Binder design against a ferritin-like domain-containing protein from the PVC group

The site on this ferritin-like domain-containing protein from the PVC group poses a mixed chemical problem. Its helices expose greasy and aromatic side chains among histidines and charged groups, so a binder has to cover nonpolar surface while accommodating the polar atoms around it. All structures and outcomes here are computed rather than measured, and experiments might disagree with them.

Target sequence: MNVTEWTQHFERNKHHRIEPNWQAPHRLHGGTLRKLIRSLQQFQLGDGGGPAYLIAGNRGTLLDADAGMKRLVDLWFAEEAEHSRLLGSALQRFGAPEIQSHWSFSLFCGLREHLGVQFELSALLLTEIVSHVYYKMMYRHCPDEAVRGMCRLIIRDEAGHIAFHRARLRAEGRQHGRSYGRVWESLFRARGLAAGTVLWVNHRSALLAMGATDGEFYGGIWRDMGRFIRRLREAPSSRHGARPTATAEKEIHASLSMLSNGS

Starting binder, an 89-residue miniprotein: MKKLTFKLKDLKVVLEKEGNKNKMIIESDDKVLVLELEGDKFKAYIYPKGEKPKPLSPEESKRLIREFAKKYPLIISIFLIIFILFILL

In silico complex, binder last:
């Protein structure tokens, strides 16, 4: 994994952010708004957990301990903190409080405490893929301009996180001789569906109220997991000078282009 | 009120649901690992087989659970997926 290029990627993201128009006219009311608020509260709680992540305290366990890796991890979790800030701003826009607990967050935190940093990394990847589908659907279906602006930022950042996780897994595969075969794929897909179902049970009502469907969600998850696995397995053809972050830029562009074309 | 029991390799697994409390008990030859989710509160603990379930210190519990998971890495992943599905159903 190229630490310098990924650090530059996160630095560019940090400096190229358009704040949502929090003063836009309100377009959501009543029951639909209440369902959205519950969804935003849960996402904010999850994204605010970054400082307590085992990876933040164990940066050397990922790779060799050095100042470059520490900065890279700090920039990565600064994006999670920014997502929590954005979600808090959305709650403030709607006059709603933040929450302090939720069963799915408690389960994740409890499992990572006992299973360690490799579990945490796996769970983060799966939640990034699943939430990326959720935020793309929210962007497509939500009429609120400020919420759509927030989603666009989060979608961009999460596409980069997914590409970063893929780069990490490729580096680990090269270092440890892993091929990510059929057993690994079956477990990855099973875990992804389980993570997706937890998300959908907790967030389904908001998206359904705005016109989304269950099929849209699960179809998106299956497709995006398949894409991740396919790209993870691609031969190391980067010897033609392609930068590691060029794949992330293509992933981000594709995700944002889909919002323009399909929405 | 719901209970499901199965065995895989040398591990016996019991899943229990009572109200908003979900429990997975994994029993090996010499140890019992318990995962509990009740409302928003998660607990995990491990104790010697044949004894009363008394949670160890947090540090000792983490160490023993990681040792257990390291011994059964594929199987533990499967059990966690099953536990999640059980919680949801």
């Amino acid at each position: 994994m190229n630490v310098t290029e990924w650090t530059q990627h996160f630095e560019r993201n940090k400096h190229h952010r358009i704040e949502p128009n929090w003063q836009a006219p309100h377009r959501l009311h009543g029951g639909t708004l209440r369902k959205l608020i519950r969804s935003l509260q849960q996402f904010q709680l999850g994204d605010g957990g970054g400082p307590a992540y085992l990876i933040a305290g164990n940066r050397g366990t990922l790779l060799d301990a050095d100042a470059g890796m520490k900065r890279l991890v700090d920039l990565w979790f600064a994006e999670e903190a920014e997502h929590s800030r954005l979600l808090g701003s959305a709650l403030q826009r709607f006059g709603a409080p933040e929450i302090q607990s939720h069963w799915s967050f408690s389960l994740f935190c409890g499992l990572r405490e006992h299973l360690g940093v490799q579990f945490e990394l796996s769970a983060l990847l799966l939640t990034e893929i699943v939430s990326h589908v959720y935020y793309k659907m929210m962007y497509r279906h939500c009429p609120d301009e400020a919420v759509r602006g927030m989603c666009r930022l989060i979608i961009r950042d999460e596409a980069g996180h997914i590409a970063f996780h893929r780069a990490r897994l490729r580096a680990e595969g090269r270092q440890h001789g892993r091929s990510y075969g059929r057993v690994w794929e079956s477990l990855f897909r099973a875990r992804g569906l389980a993570a997706g179902t937890v998300l959908w049970v907790n967030h389904r009502s908001a998206l359904l109220a705005m016109g989304a469907t269950d099929g849209e969600f699960y179809g998106g998850i299956w497709r995006d997991m398949g894409r991740f696995i396919r790209r993870l397995r691609e031969a190391p053809s980067s010897r033609h000078g392609a930068r590691p972050t060029a794949t992330a830029e293509k992933e981000i562009h594709a995700s944002l282009s889909m919002l323009s074309n399909g929405s | 009120m719901k209970k499901l029991t199965f065995k895989l390799k040398d591990l016996k697994v019991v899943l229990e649901k009572e109200g908003n409390k979900n429990k997975m008990i994994i029993e090996s030859d010499d140890k019992v690992l318990v995962l509990e989710l009740e409302g928003d509160k998660f607990k995990a603990y491990i104790y010697p087989k044949g004894e009363k379930p008394k949670p160890l210190s947090p540090e000792e519990s983490k160490r023993l659970i990681r040792e257990f998971a390291k011994k059964y890495p594929l199987i533990i992943s499967i059990f966690l997926i099953i536990f999640i599905l059980f919680i949801l159903l």

In the starting model, the binder's strands 4 and 5 and the loop between them lie along the target from Ser101 to His114. Binder helix 1 meets target Glu113 and His114, while helix 2 reaches target Trp103, Leu111 and the stretch from Leu187 to Val201. Every replacement is made in the binder and judged against the parent, the best design so far.

Design 1. Consider Asp40Glu/Lys62Gln/Ser77Ala/Ile81Leu, which is predicted to worsen binding greatly. The model finds no reliable placement for this binder, so only the old contacts can be described. Loop residue Asp40 hydrogen-bonds to target Ser101, Ser106 and the Trp103 backbone, and Lys62 forms a salt bridge with target Glu113. In helix 2, Ser77 grazes target Arg191, and Ile81 rests against Ala190 and Arg191. Lengthening the acid or neutralizing the lysine could each be costly, but the four effects cannot be separated.

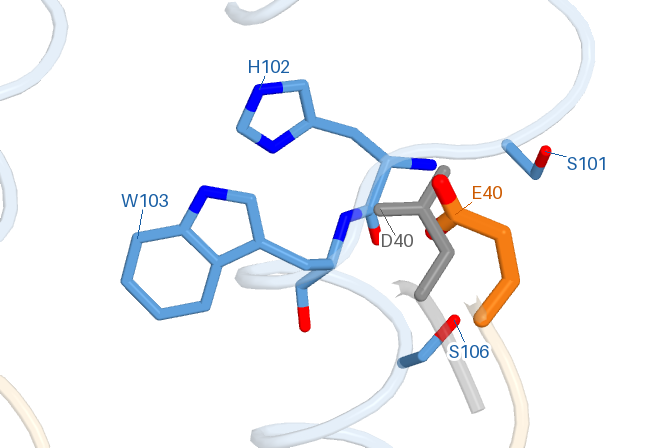
Asp40Glu beside target Ser101, His102, Trp103 and Ser106, with the old side chain in gray, the new one in orange and target residues in blue. Here and below, any dashes link polar atoms that lie close in one sampled model; the text goes by what most predictions agree on, which may be fewer bonds.

Design 2. With Ile65Tyr/Leu74Met/Leu80Trp/Ile87Leu, the predicted association deteriorates sharply. Again there is no trustworthy model of the complex. In the parent, these four binder residues touch target His114, Leu187, Leu111 and Trp103, respectively. Tyrosine and tryptophan add much bulk where aliphatic side chains already reach the target, so crowding is a plausible, unproven cause.

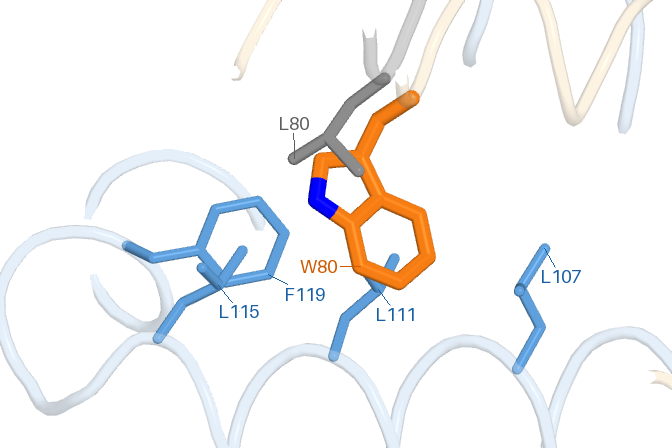
Leu80Trp with target Leu107, Leu111, Leu115 and Phe119.

Design 3. My guess from the modelling is that Leu37Arg/Asp40Glu/Ala69Gly/Ile81Pro weakens binding severely. The new contacts are uncertain because the binder is not docked convincingly. Arginine puts a charge where strand 4 has a leucine against target Trp103, and glutamate again lengthens the loop's hydrogen-bonding residue. Glycine may loosen helix 1 near target Leu115, and proline may distort helix 2 opposite target Ala190 and Arg191.

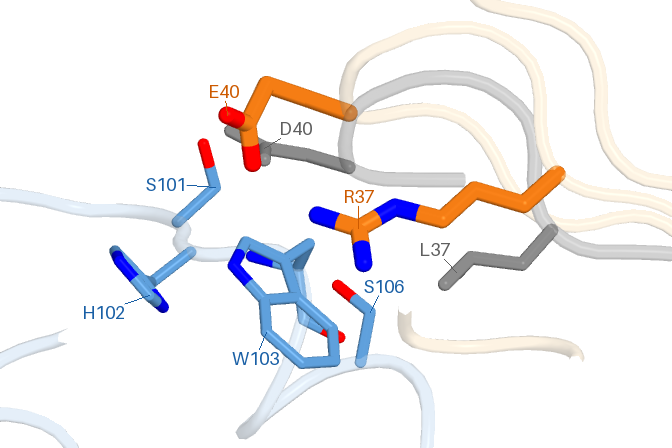
Asp40Glu and Leu37Arg, overlaid on the parent's pose, with target Ser101, His102, Trp103 and Ser106.

Design 4. Bearing Ile84Leu, the binder is expected to bind with about the same strength. Both isomers make only glancing contact from helix 2 with target Leu107, Ala194 and Val198. The loose fit probably leaves room for either shape, and the parent keeps its isoleucine.

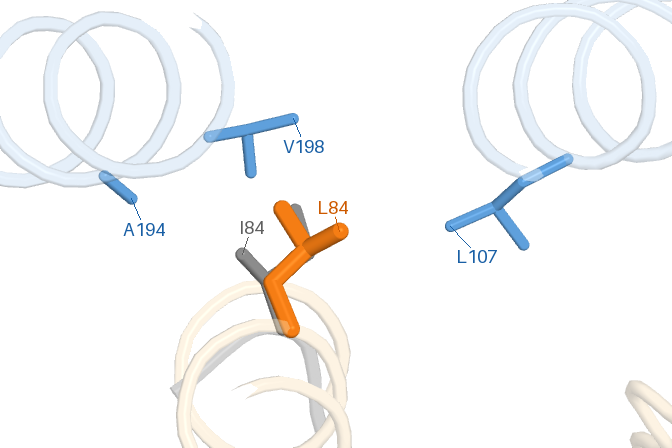
Ile84Leu with target Leu107, Ala194 and Val198.

Design 5. A change is made to the binder: Leu88Phe. The computed outcome for binding is a large decline. Near the end of helix 2, phenylalanine meets the same target residues as leucine does: Trp103, Thr197, Val198 and Val201. The contacts alone therefore do not explain the loss, though a rigid ring may be too large for this spot. Leu88 stays.

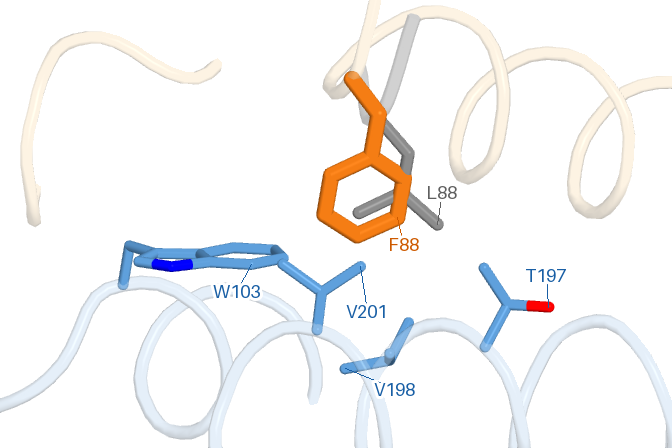
Leu88Phe with target Trp103, Thr197, Val198 and Val201.

Design 6. Consider Asp40Glu/Phe42Tyr/Leu80Ala/Ile81Met, which makes predicted binding much worse. Glu40 still bonds to target Ser101 and Ser106 but loses the hydrogen bond to the Trp103 backbone. On strand 5, Tyr42 gains a hydrogen bond to target His114 and gives up contact with Leu111, which the small Ala80 still touches. Met81 shifts from target Ala190 and Arg191 to Ala194 and Ala195. The new contacts apparently do not make up for the old ones. Asp40Glu has now appeared in three poor designs, but always alongside a change at position 81, so neither can be blamed alone.

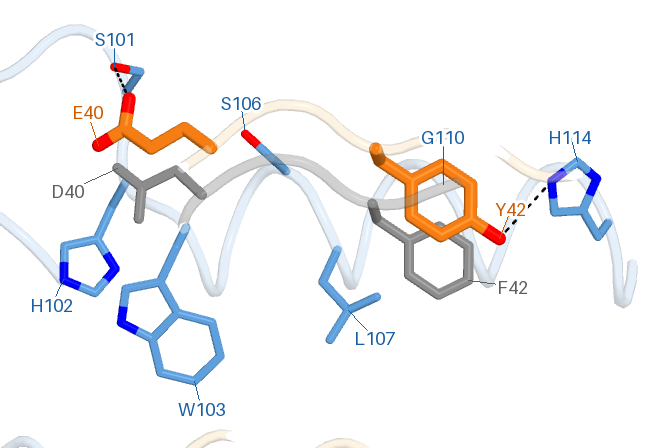
Asp40Glu and Phe42Tyr with target Ser101, His102, Trp103, Ser106, Leu107, Gly110 and His114.

Design 7. With Gly39Trp, the modelled association deteriorates. Glycine only brushes target Trp103, whereas the tryptophan lies against Ser101, His102 and Trp103 and hydrogen-bonds to Ser101, Trp103 and Ser106. Its binder neighbor Asp40, however, loses both its contact with His102 and its bond to the Trp103 backbone. The newcomer seems to compete with Asp40, and the loop may also need glycine's flexibility. The replacement is dropped despite its added contacts.

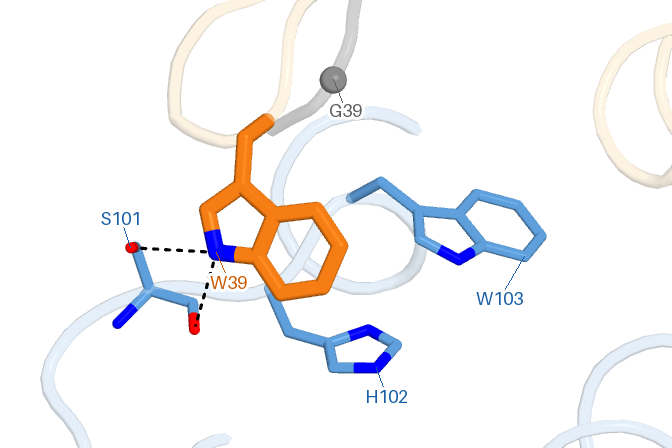
Gly39Trp with target Ser101, His102 and Trp103.

Design 8. My guess, going by the prediction, is that Lys62Gly weakens binding substantially. Lysine both leans on target Glu113 and pairs with its charge, while glycine barely reaches His114. Binder Arg66 also moves its hydrogen bond from the Glu113 backbone to that of His114. Lost packing, lost charge and a less stable helix 1 could all contribute, and Lys62 stays.

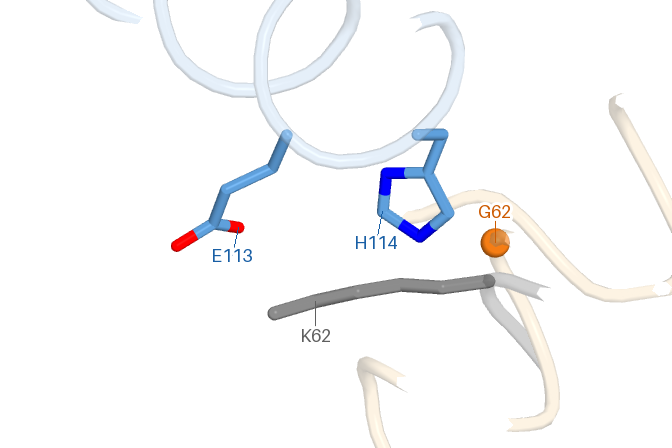
Lys62Gly with target Glu113 and His114.

Design 9. Bearing Leu64Lys, the binder is predicted to bind more strongly. Neither side chain at this helix 1 position makes lasting contact with the target, and the only gain is that binder Phe42 now also meets target His114. The effect is presumably indirect, and the contacts do little to explain it. This design becomes the parent.

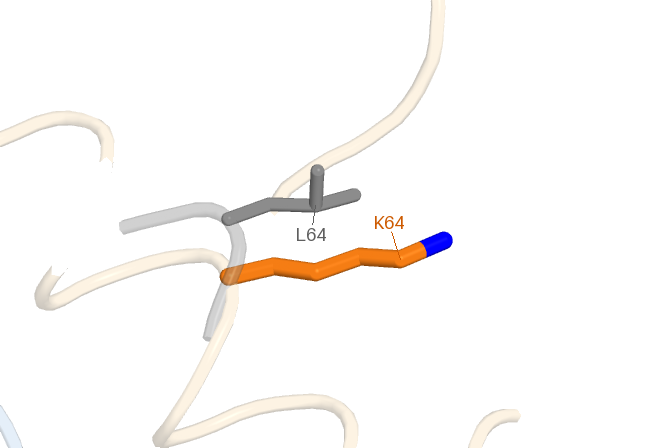
Leu64Lys, with no target residue near enough to be drawn.

Design 10. A change is made to the binder: Lys62Ile/Ser77Asp/Leu80Val. The predicted outcome for binding is an improvement. Ile62 gives up the salt bridge but covers both target Glu113 and His114. Set beside the glycine result, this suggests that a substantial side chain matters more here than a charge. Ser77 hydrogen-bonds to target Arg191 in the parent, and aspartate turns that into a salt bridge while also touching Leu187. Val80 keeps the leucine's contact with target Phe119 and adds Leu111. All three replacements are carried forward, with no way to divide the credit.

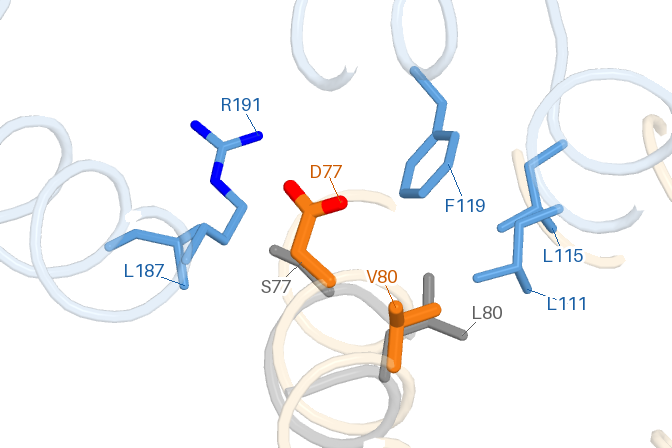
Leu80Val and Ser77Asp with target Leu111, Leu115, Phe119, Leu187 and Arg191.

Design 11. Consider Leu74Ile/Ile76Phe/Val80Gln, which is computed to worsen binding greatly. All three lie in helix 2. Position 74 remains at the fringe of target Leu187, and Phe76 meets target Leu115 as isoleucine does. Gln80 loses target Leu111 and places a polar amide against Phe119, while binder Asp40 loses its packing against Trp103. An amide in such greasy surroundings is a likely culprit, though it is not tested alone. The parent is unchanged.

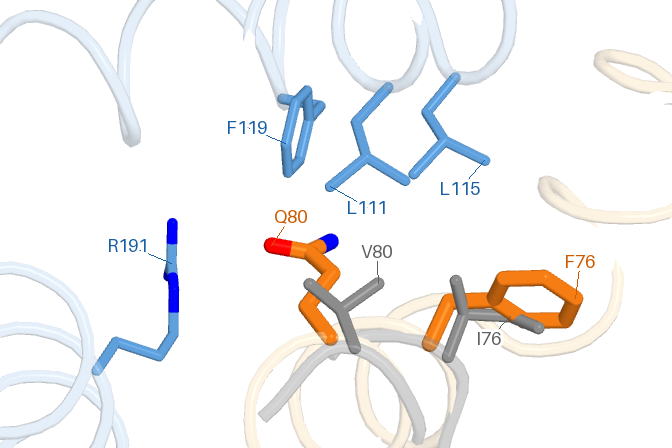
Val80Gln and Ile76Phe with target Leu111, Leu115, Phe119 and Arg191.

Design 12. With Leu35Phe/Ser57Pro/Ile75Gln/Leu88Ala, the predicted association improves. Position 35, on strand 4, trades a faint contact with target Leu111 for one with Leu115, and positions 57 and 75 have no persistent target partner before or after. Ala88 gives up target Trp103, Thr197 and Val201 and sits against Val198. Meanwhile binder Leu74 gains target Leu187, and Ile84 gains Leu111 and Ala194. A smaller residue at 88 may let helix 2 settle closer, which would fit the phenylalanine result, but no single replacement can be credited. The gain comes even though Asp40 loses its bond and packing to target Trp103 and Ile76 leaves Leu115. All four replacements pass into the new parent.

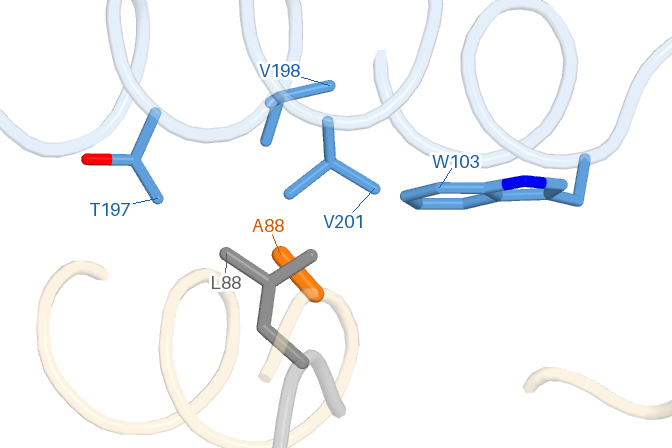
Leu88Ala with target Trp103, Thr197, Val198 and Val201.

Design 13. My guess from the model is that Ile78Val leaves binding essentially unchanged. Either side chain only skims target Leu187 from helix 2, so one carbon fewer probably matters little. Ile78 is retained.

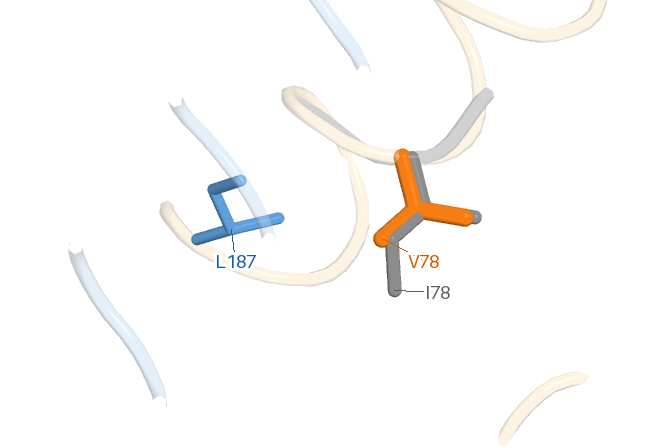
Ile78Val with target Leu187.

Design 14. Bearing Arg66Ser, the binder is expected to bind about as strongly as the parent. From helix 1, arginine hydrogen-bonds to the target's Glu113 backbone and touches Gly116, but it also sits near the positive charge of target Arg59. Serine sheds all of these and merely grazes His114. The lost contacts and the relieved repulsion may cancel, and Arg66 stays.

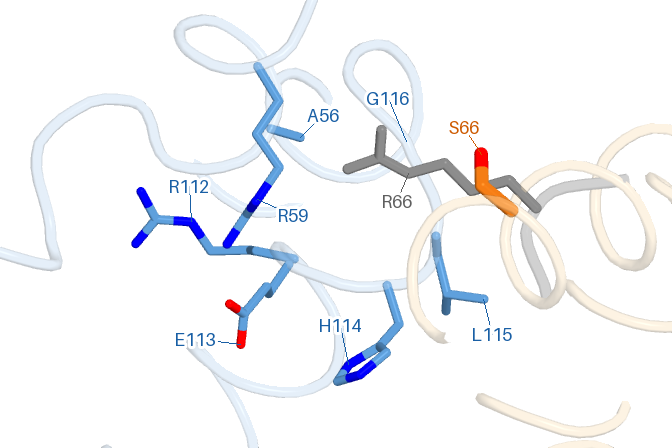
Arg66Ser with target Ala56, Arg59 and the stretch from Arg112 to Gly116.

The best binder overall is design 12, which carries Leu35Phe/Ser57Pro/Lys62Ile/Leu64Lys/Ile75Gln/Ser77Asp/Leu80Val/Leu88Ala. It is predicted to bind far better than the starting binder, and its interface is modelled with confidence.

Final sequence: MKKLTFKLKDLKVVLEKEGNKNKMIIESDDKVLVFELEGDKFKAYIYPKGEKPKPLPPEESIRKIREFAKKYPLQIDIFVIIFILFIAL

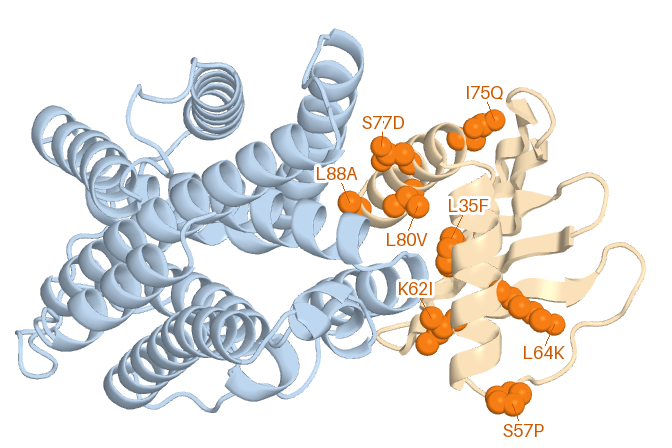
The whole final complex, with the target in pale blue, the binder in pale orange and the side chains that differ from the start as orange spheres.

For this target, the predictions favor a broad nonpolar face of moderately sized side chains. On the binder's strands, Leu37 covers target Trp103, and Phe42 spans Leu107, Gly110, Leu111 and His114. In helix 1, Ile62 and Ile65 lie against target His114. Helix 2 supplies Val80 for target Leu111 and Phe119, with Leu74, Ile81, Ile84, Leu85 and a small Ala88 along the stretch from Leu187 to Val198, and Ile87 against Trp103 and Leu107. The favored polar anchors are two short acids: Asp40, next to Gly39, bonding to target Ser101 and Ser106, and Asp77 paired with target Arg191. Binder positions 66, 78 and 84 tolerate the replacements tried.

The predictions argue most directly against tryptophan at binder position 39, phenylalanine at 88 and glycine at 62. Glutamate at 40, substitutes for Ile81, and tryptophan, alanine or glutamine at 80 are also suspect, although each is seen only with other replacements. Extra bulk and extra contacts do not by themselves improve predicted binding at this site.